# Mutating an antibody Fv against a WYL domain-containing protein from Brochothrix

Target sequence: VDQFNQVDSLVEQKQQHAHFKQLLAAINTEQPVKIEYQRRPNIPSKKALFLPVKLEYSQKNNLFRLRAWRLLRNSRFEVTLNLNRMLTVNPVKPTRKYLELPITARRRQAQMTCILVDKRKALERSMLHFADYNKSTQRLDDTRYQLTIHYYLGDETELLIRLLSFGPFITVTSPTEFVAKIKERVDAQAQLLDNF

Starting Fv: VH: EVKLVESGGGLVAPGGSLKLSCAASGFTFSSYWVSWVRQTPEKRLEWVAYINRSGSYKYYPDTVKGRFTISRDNAKNTLYLQMSSLKSEDTAIYYCIRSGYDTDYWGQGTTLTVSS VL: DVLMTQTPLSLPVSLGDQASISCRSSQTIDGIDDLSEFEWYLQKPGQSPKLLIYRIDNRASGVPDRFSGSGSGTDFTLKISRVEAEDLGVYYCFQESQGSNTFGGGTKLEIK

The predicted pose of the binder on its target:
Amino acid sequence: VDQFNQVDSLVEQKQQHAHFKQLLAAINTEQPVKIEYQRRPNIPSKKALFLPVKLEYSQKNNLFRLRAWRLLRNSRFEVTLNLNRMLTVNPVKPTRKYLELPITARRRQAQMTCILVDKRKALERSMLHFADYNKSTQRLDDTRYQLTIHYYLGDETELLIRLLSFGPFITVTSPTEFVAKIKERVDAQAQLLDNF
Amino acid sequence: EVKLVESGGGLVAPGGSLKLSCAASGFTFSSYWVSWVRQTPEKRLEWVAYINRSGSYKYYPDTVKGRFTISRDNAKNTLYLQMSSLKSEDTAIYYCIRSGYDTDYWGQGTTLTVSS
Amino acid sequence: DVLMTQTPLSLPVSLGDQASISCRSSQTIDGIDDLSEFEWYLQKPGQSPKLLIYRIDNRASGVPDRFSGSGSGTDFTLKISRVEAEDLGVYYCFQESQGSNTFGGGTKLEIK
């Protein structure tokens, strides 16, 4: 058992160490890289272009992460990647304008707030349903929490749908534009139900 | 106002050396990649060097690699091009360029003539 | 390296005409997964070159909307919908990809 774990650990350490060196060199030289990244074991890996910015160590998760710009043809957005999910890291020769790319409109960030009533394990369910969002929670009383969710504008529709899945246990409170979008969907569904 | 002022051109014999300078003002020099481009008497353009913000990455085409060195002094807001082993083919107007995403700024140029 | 071939070498026009300038590269430039640059420059008499179009089809700051760029792969085009006197000069295409950068040979836009 320990020998199998030790062998796997040594291979993982050697690969992660090589990638760490490559990424540190790329940061120091403003070198873009092509990274083949495995987001989840069951999803095919993808190669994409990145400009490495900073290597960070997560003490909580005991792993190295890369802050980088994901480079698209006419735009960029910031990402954080786990080194242990990188299959390959290959340098790409820089061009003179890639640092000037504007931030992708779909990746501009917004936030919304809602009040969560913790019934039927709604707090636990919200942590699972919103696991892929940056969020914070503030307790209001014994049964209620204020949940603040940070999201990219391109993901807004999916966020709306997930919030609606909680029924009366989540009330969206801000911003006004987001509240209006929720009302529109609820009103549309209510109208359909009234016709039955 | 963005300004780029080249200097240091002149007449040099083949095999000689010369250092060009470009004084930059009106923008944060250390935040931009900067370049040298030359235009021959036949009006052909060639990108002959560029350098990243820190100076850690430099590009040269094969026509000048090994003979030209680009450098920058961010404290003095100055870009340099050190040229050696000059050939008649290096005769050109040399422009200093600040690259941006949707706008480039070109200096007025300084002339190098390589002649015996 | 990537060769950039411009046609025509000289383009005589009357003011108000539409003009079209072609640039062909020896290799594909507009790769989805690669960093690349394709640009058009105008050099008016007595001046340094100025950027007109960046990333194939985006007008640079201050460039009138009568200028448009298009193309993909190896074939690229600059169009001027109504030529004005201030548009006269030499037009250059330019590419940068994978450690190579190259100008075309130029196209002179001049009055008939």

The site on this Brochothrix WYL domain-containing protein centred on the loop from V92 to P102. It also took in loop residues E30, P32 and L72 to N74, and strand residues K34, K47, L49 and L71. All structures and changes in binding came from computation, not experiment.

Antibody residues are marked heavy or light and numbered sequentially along each chain. Each round mutated the reference, the best design up to that point, and was compared with it.

## 1. Heavy Y32→F/heavy Y57→G

This pair left predicted binding about the same, and the reference was kept. Heavy 32, in CDR-H1, only grazed target E100 with or without its hydroxyl. In CDR-H2, glycine gave up the packing of heavy Y57 on target P94 and just reached target T29. Heavy Y59 gained a hydrogen bond to the T29 backbone, while heavy W33 lost its packing on target T95 and R96. These shifts may have offset one another.

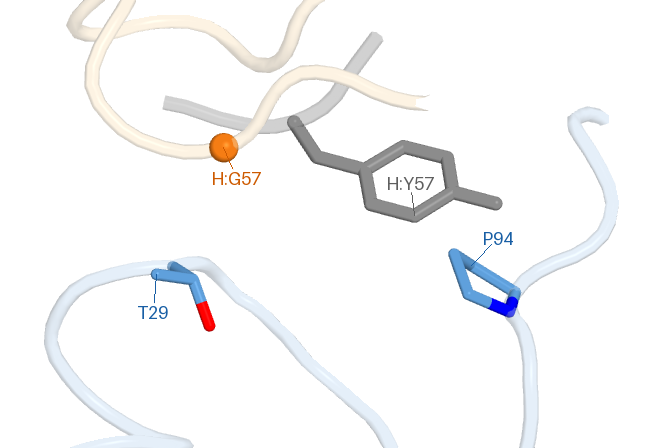
Heavy Y57→G with target T29 and P94; in close-ups the old side chain is gray, the new one orange and target residues blue. Dashes in these pictures mark polar contacts in a single prediction; only those that persist from model to model count as bonds in the text.

## 2. Light R55→Y

The light R55→Y variant was predicted to bind more weakly and was dropped. This CDR-L2 arginine had hydrogen-bonded to target R73, through the backbone of each, and packed on target N74 and L101. The variant could not be placed reliably, but a rigid ring is probably a poor substitute for a long, flexible hydrogen-bond donor here.

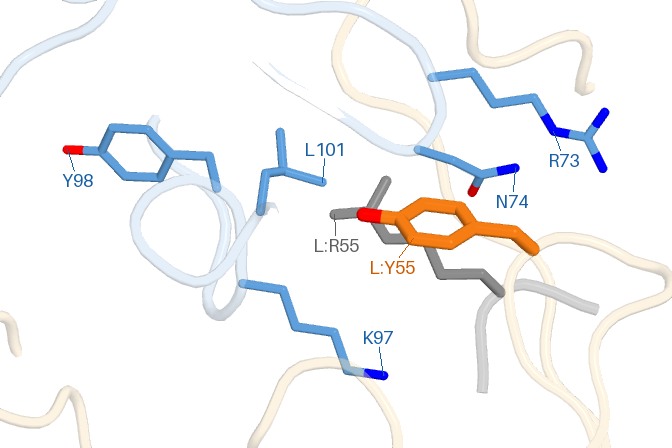
Light R55→Y with target R73, N74, K97, Y98 and L101.

## 3. Heavy Y57→S

Serine at heavy 57 made no appreciable difference to predicted binding, so the reference stood. Packing on target P94 gave way to a hydrogen bond with the target T29 backbone. Heavy Y59 took over the P94 contact, which may explain why the ring was dispensable. On target R96, heavy Y50 gained packing as heavy W33 and W47 lost it.

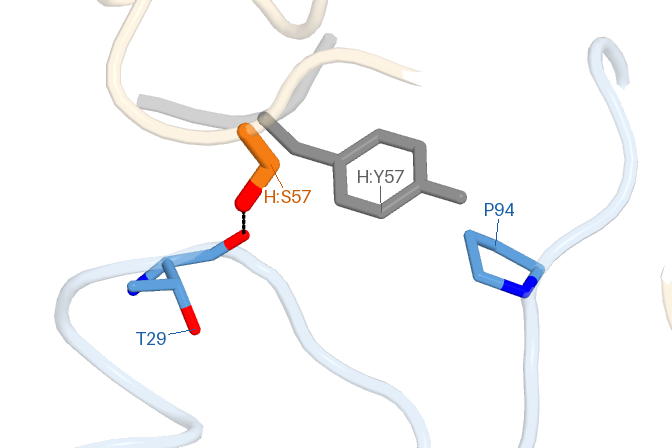
Heavy Y57→S with target T29 and P94.

## 4. Heavy N52→D/light N58→L

Weaker binding was predicted for this pair, and neither mutation was kept. Heavy N52, in CDR-H2, had hydrogen-bonded to target E30 and the T29 backbone, whereas light N58, in CDR-L2, had only brushed target N74. Aspartate would remove an amide donor and put a negative charge beside E30. That is a plausible cause, but no dependable structure emerged and the leucine may have contributed.

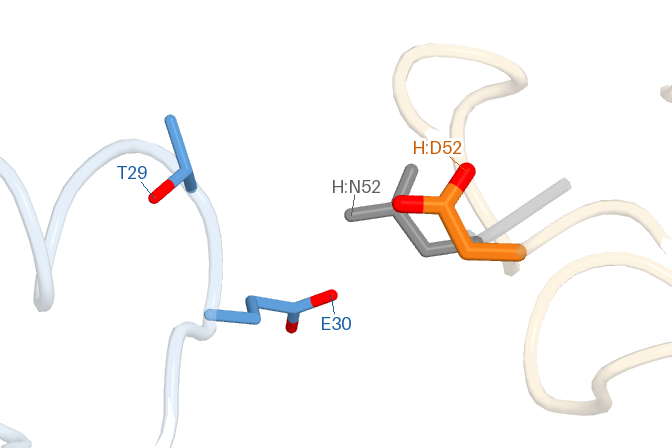
Heavy N52→D with target T29 and E30.

## 5. Heavy S31→N

With heavy S31→N, predicted binding was essentially unchanged, as was the reference. Both serine and asparagine made only glancing contact with target E100. Heavy Y32 and R53 gained contacts and heavy W33 lost its packing on target T95, but this CDR-H1 position seemed too peripheral to matter much.

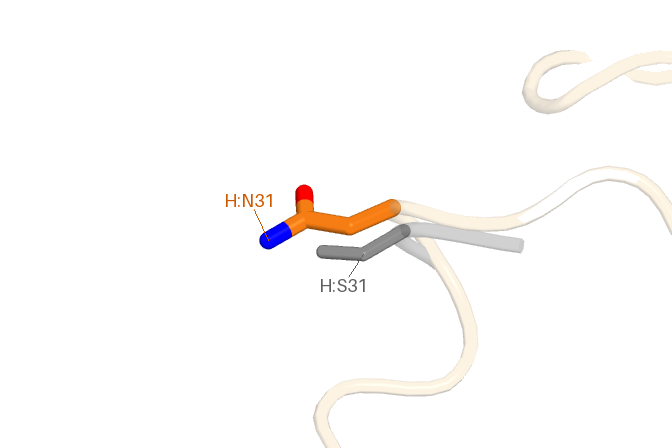
Heavy S31→N, with no target residue close enough to be drawn.

## 6. Heavy S99→K

Lysine at heavy 99 was predicted to bind far more weakly and was discarded. The small CDR-H3 serine had lain at the edge of contact with target R96 and K97. Although the variant's placement was uncertain, a long cationic side chain would probably crowd and repel these basic residues.

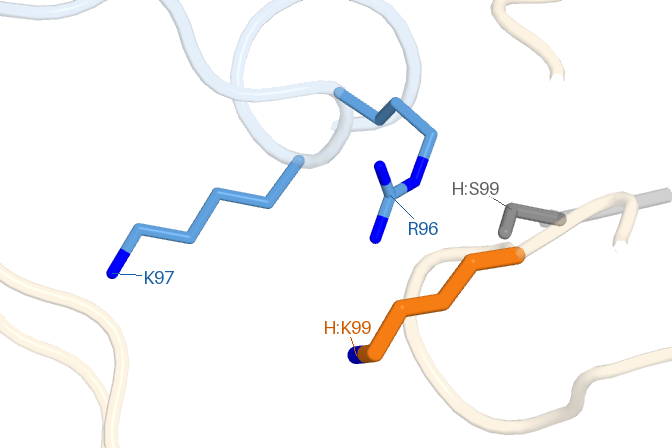
Heavy S99→K with target R96 and K97.

## 7. Heavy Y57→K

The heavy Y57→K variant was predicted to bind more tightly and became the reference. The lysine gave up the tyrosine's packing on target P94 and merely skimmed target Q31, so its own contacts did not explain the gain. Nor did removal of the ring, since the glycine and serine variants had been neutral.

The benefit may have been indirect. Target R96 gained a hydrogen bond from heavy S99 and a salt bridge with heavy D104, and light D33 now packed on target K34. Against this, heavy W33 lost packing on target T95 and L99, and heavy N52 its bond to target T29.

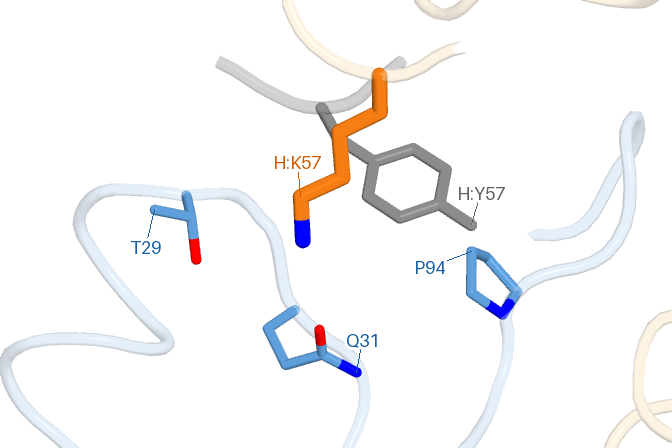
Heavy Y57→K with target T29, Q31 and P94.

## 8. Heavy Y101→L/light D33→Y

Together, these mutations gave tighter predicted binding, and both were carried forward. In CDR-H3, heavy Y101 had hydrogen-bonded to target N74 and packed on N74, E100, L101 and P102. Leucine kept the packing on E100 and P102, and its backbone formed a hydrogen bond to target K97.

In CDR-L1, light D33 had packed on target K34. Tyrosine bonded to K34 through its backbone and packed on target K47, a reasonable pairing because aromatic rings can lie along a lysine's aliphatic stem. The gain could not be assigned to either mutation alone.

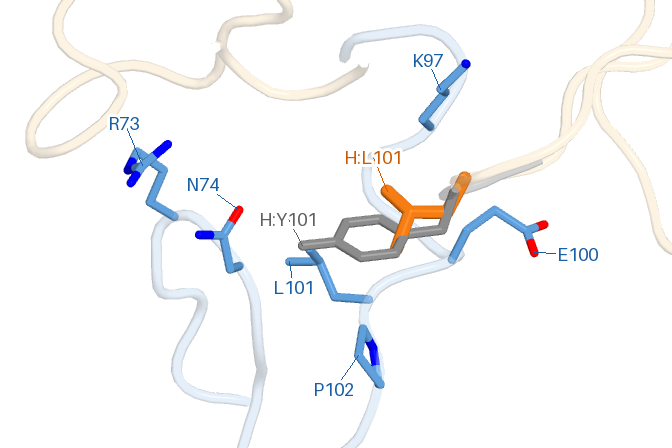
Heavy Y101→L with target R73, N74, K97, E100, L101 and P102.

## 9. Heavy Y59→F/light E96→K

This variant was predicted to bind much more weakly and was set aside. Heavy Y59, in CDR-H2, had packed on target P94. Light E96, in CDR-L3, had packed on target T95 and R96, holding the latter by a salt bridge and a hydrogen bond to its backbone. No trustworthy complex was obtained. Reversing the charge beside R96 seems a likelier cause than removing a hydroxyl, though the two were not separated.

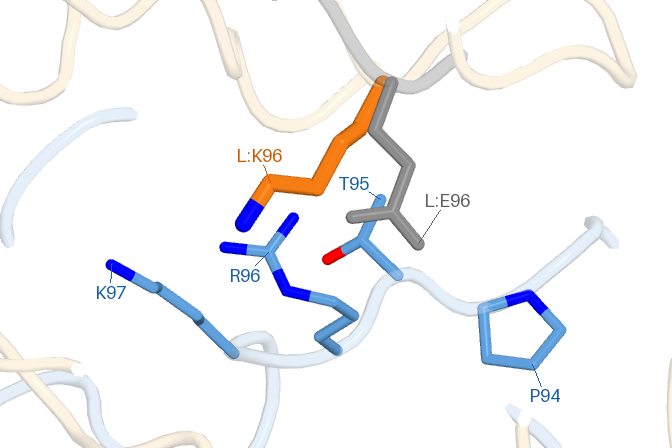
Light E96→K, laid onto the earlier design's pose, with target P94, T95, R96 and K97.

## 10. Light S36→G

Predicted binding was far weaker with glycine at light 36, and the serine stayed. It had scarcely contacted target T95, and glycine made no consistent contact, a difference too small to explain the outcome. Its neighbours also changed, however: light E37 lost a hydrogen bond to T95, and light L35 traded packing on target V92 for L71. Glycine may have loosened the conformation of CDR-L1.

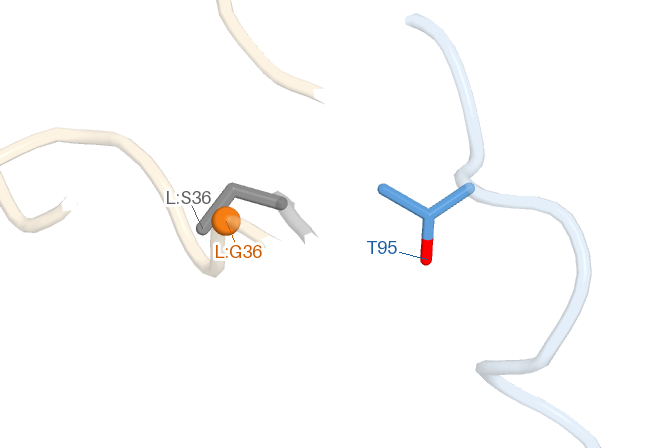
Light S36→G with target T95.

## 11. Heavy S99→G/light G99→S

The double mutant was predicted to bind more weakly and was not retained. Heavy S99 had hydrogen-bonded to target R96 and packed on K97, whereas glycine only grazed R96. At light 99, in CDR-L3, a marginal contact with target K93 disappeared. Heavy W47 and light F94 also stopped packing on R96. A looser hold on this arginine probably outweighed new contacts with target P94 and T29, although either mutation could have been responsible.

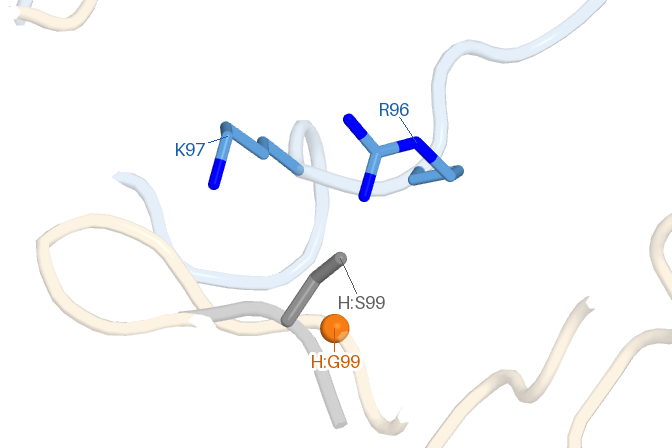
Heavy S99→G with target R96 and K97.

## 12. Light R55→W

Tryptophan at light 55 weakened predicted binding sharply, leaving the reference in place. The arginine had still been hydrogen-bonded to target R73, and the variant had no well-defined binding mode. As with tyrosine in round 2, an aromatic ring appeared ill suited to reaching this loop's backbone.

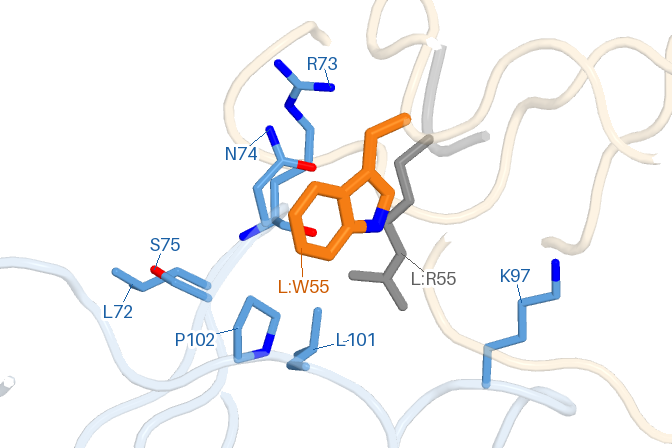
Light R55→W, laid onto the earlier design's pose, with target L72, R73, N74, S75, K97, L101 and P102.

## 13. Light D34→Y/light G99→P

These mutations were predicted to weaken binding and were rejected. Light D34, in CDR-L1, had lightly touched target K34, L49 and V92; tyrosine brushed only L49. Light 99 remained at the fringe of target K93. Direct contacts therefore explained little. Removing an acid near K34 may have been costly, or CDR-L3 may need its glycine: both variants that replaced it lost the packing of light F94 on target R96.

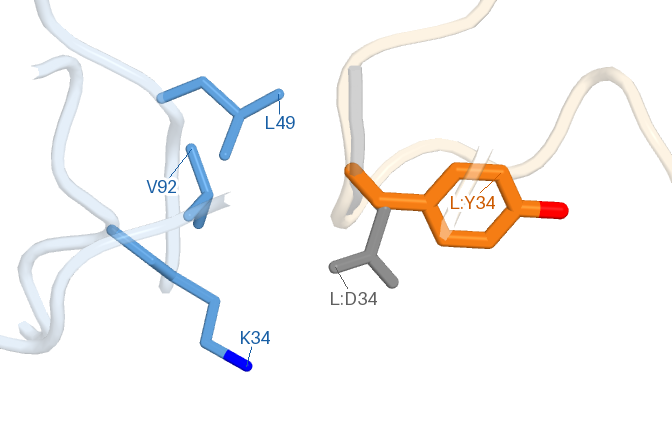
Light D34→Y with target K34, L49 and V92.

## 14. Heavy Y50→H

Histidine at heavy 50 was predicted to bind more tightly, and this variant became the reference. The CDR-H2 tyrosine had packed on target R96, which the smaller ring hardly reached. Heavy W47 also lost its packing there, but heavy S99 now packed on R96 and framework residue light Y41 hydrogen-bonded to it. Reducing bulk may have let the arginine settle among polar partners.

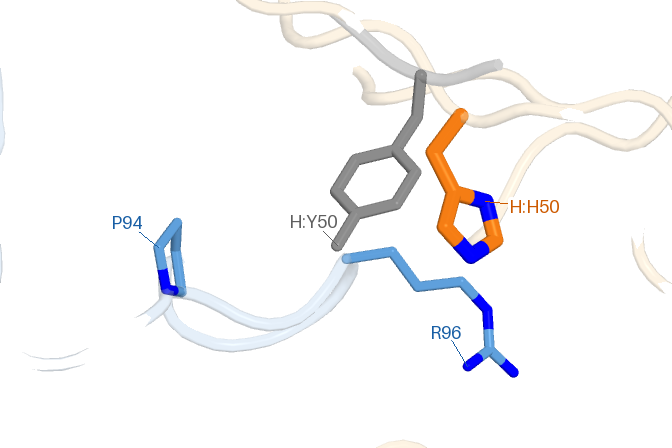
Heavy Y50→H with target P94 and R96.

## 15. Light E39→A

Much weaker binding was predicted for light E39→A, so the glutamate was kept. From CDR-L1 it had formed salt bridges with target R96 and K97. The variant could not be positioned with confidence, but alanine can make neither bridge and probably left these charges less well compensated.

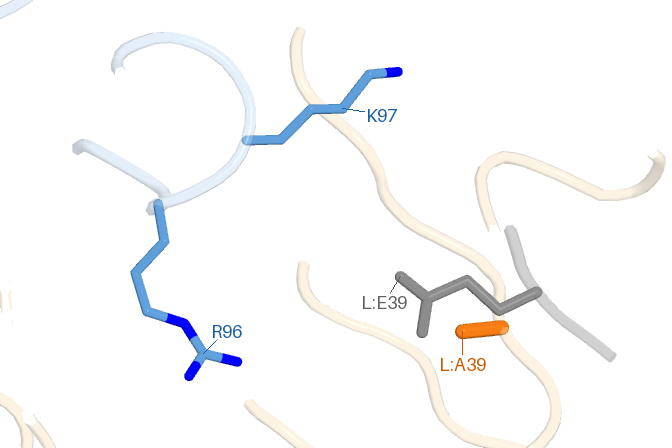
Light E39→A with target R96 and K97.

## The final design and what the target favors

The best design, from round 14, carried heavy Y50→H/heavy Y57→K/heavy Y101→L/light D33→Y. It was predicted to bind far more tightly than the starting Fv, with moderate confidence in the modelled interface.

Final Fv: VH: EVKLVESGGGLVAPGGSLKLSCAASGFTFSSYWVSWVRQTPEKRLEWVAHINRSGSKKYYPDTVKGRFTISRDNAKNTLYLQMSSLKSEDTAIYYCIRSGLDTDYWGQGTTLTVSS VL: DVLMTQTPLSLPVSLGDQASISCRSSQTIDGIYDLSEFEWYLQKPGQSPKLLIYRIDNRASGVPDRFSGSGSGTDFTLKISRVEAEDLGVYYCFQESQGSNTFGGGTKLEIK

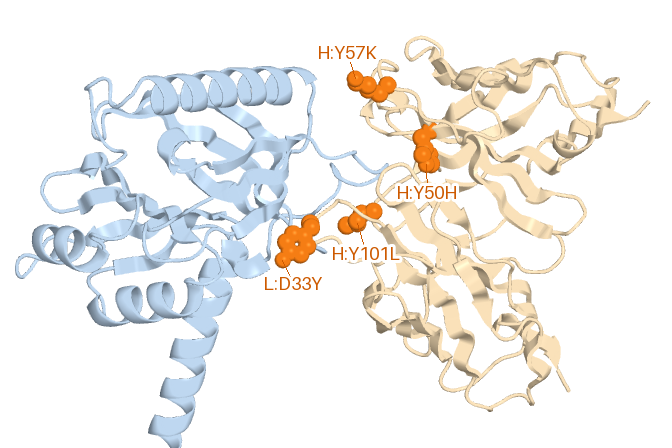
The final complex, with the target pale blue, the binder pale orange and side chains that differ from the start as orange spheres.

Above all, the predictions favored an acidic, hydrogen-bonding pocket for target R96 and K97. Light E39, light E96 and heavy D104 supplied carboxylates, while heavy S99 and light Y41 offered hydroxyls to R96. Variants that put lysine into this pocket, or removed the side chain of heavy S99 or the acid of light E39, were disfavored. Beside it, histidine was preferred to the larger tyrosine at heavy 50.

Nonpolar side chains covered the surrounding surface: heavy W33 on target P94 to R96 and Y98, light L35 on target P32, L49, V92 and Y98, and heavy L101 on target E100 to P102. Light Y33, introduced together with that last leucine, lay on target K47. At the edges, heavy R53 paired with target E30, and light R55 and D57 held target R73.

Heavy 31, 32 and 57 appeared tolerant, with lysine the best residue tried at 57. The predictions argued against aromatic rings at light 55 and glycine at light 36. Less certainly, because these were changed only in pairs, they favored keeping heavy N52, light D34 and light G99.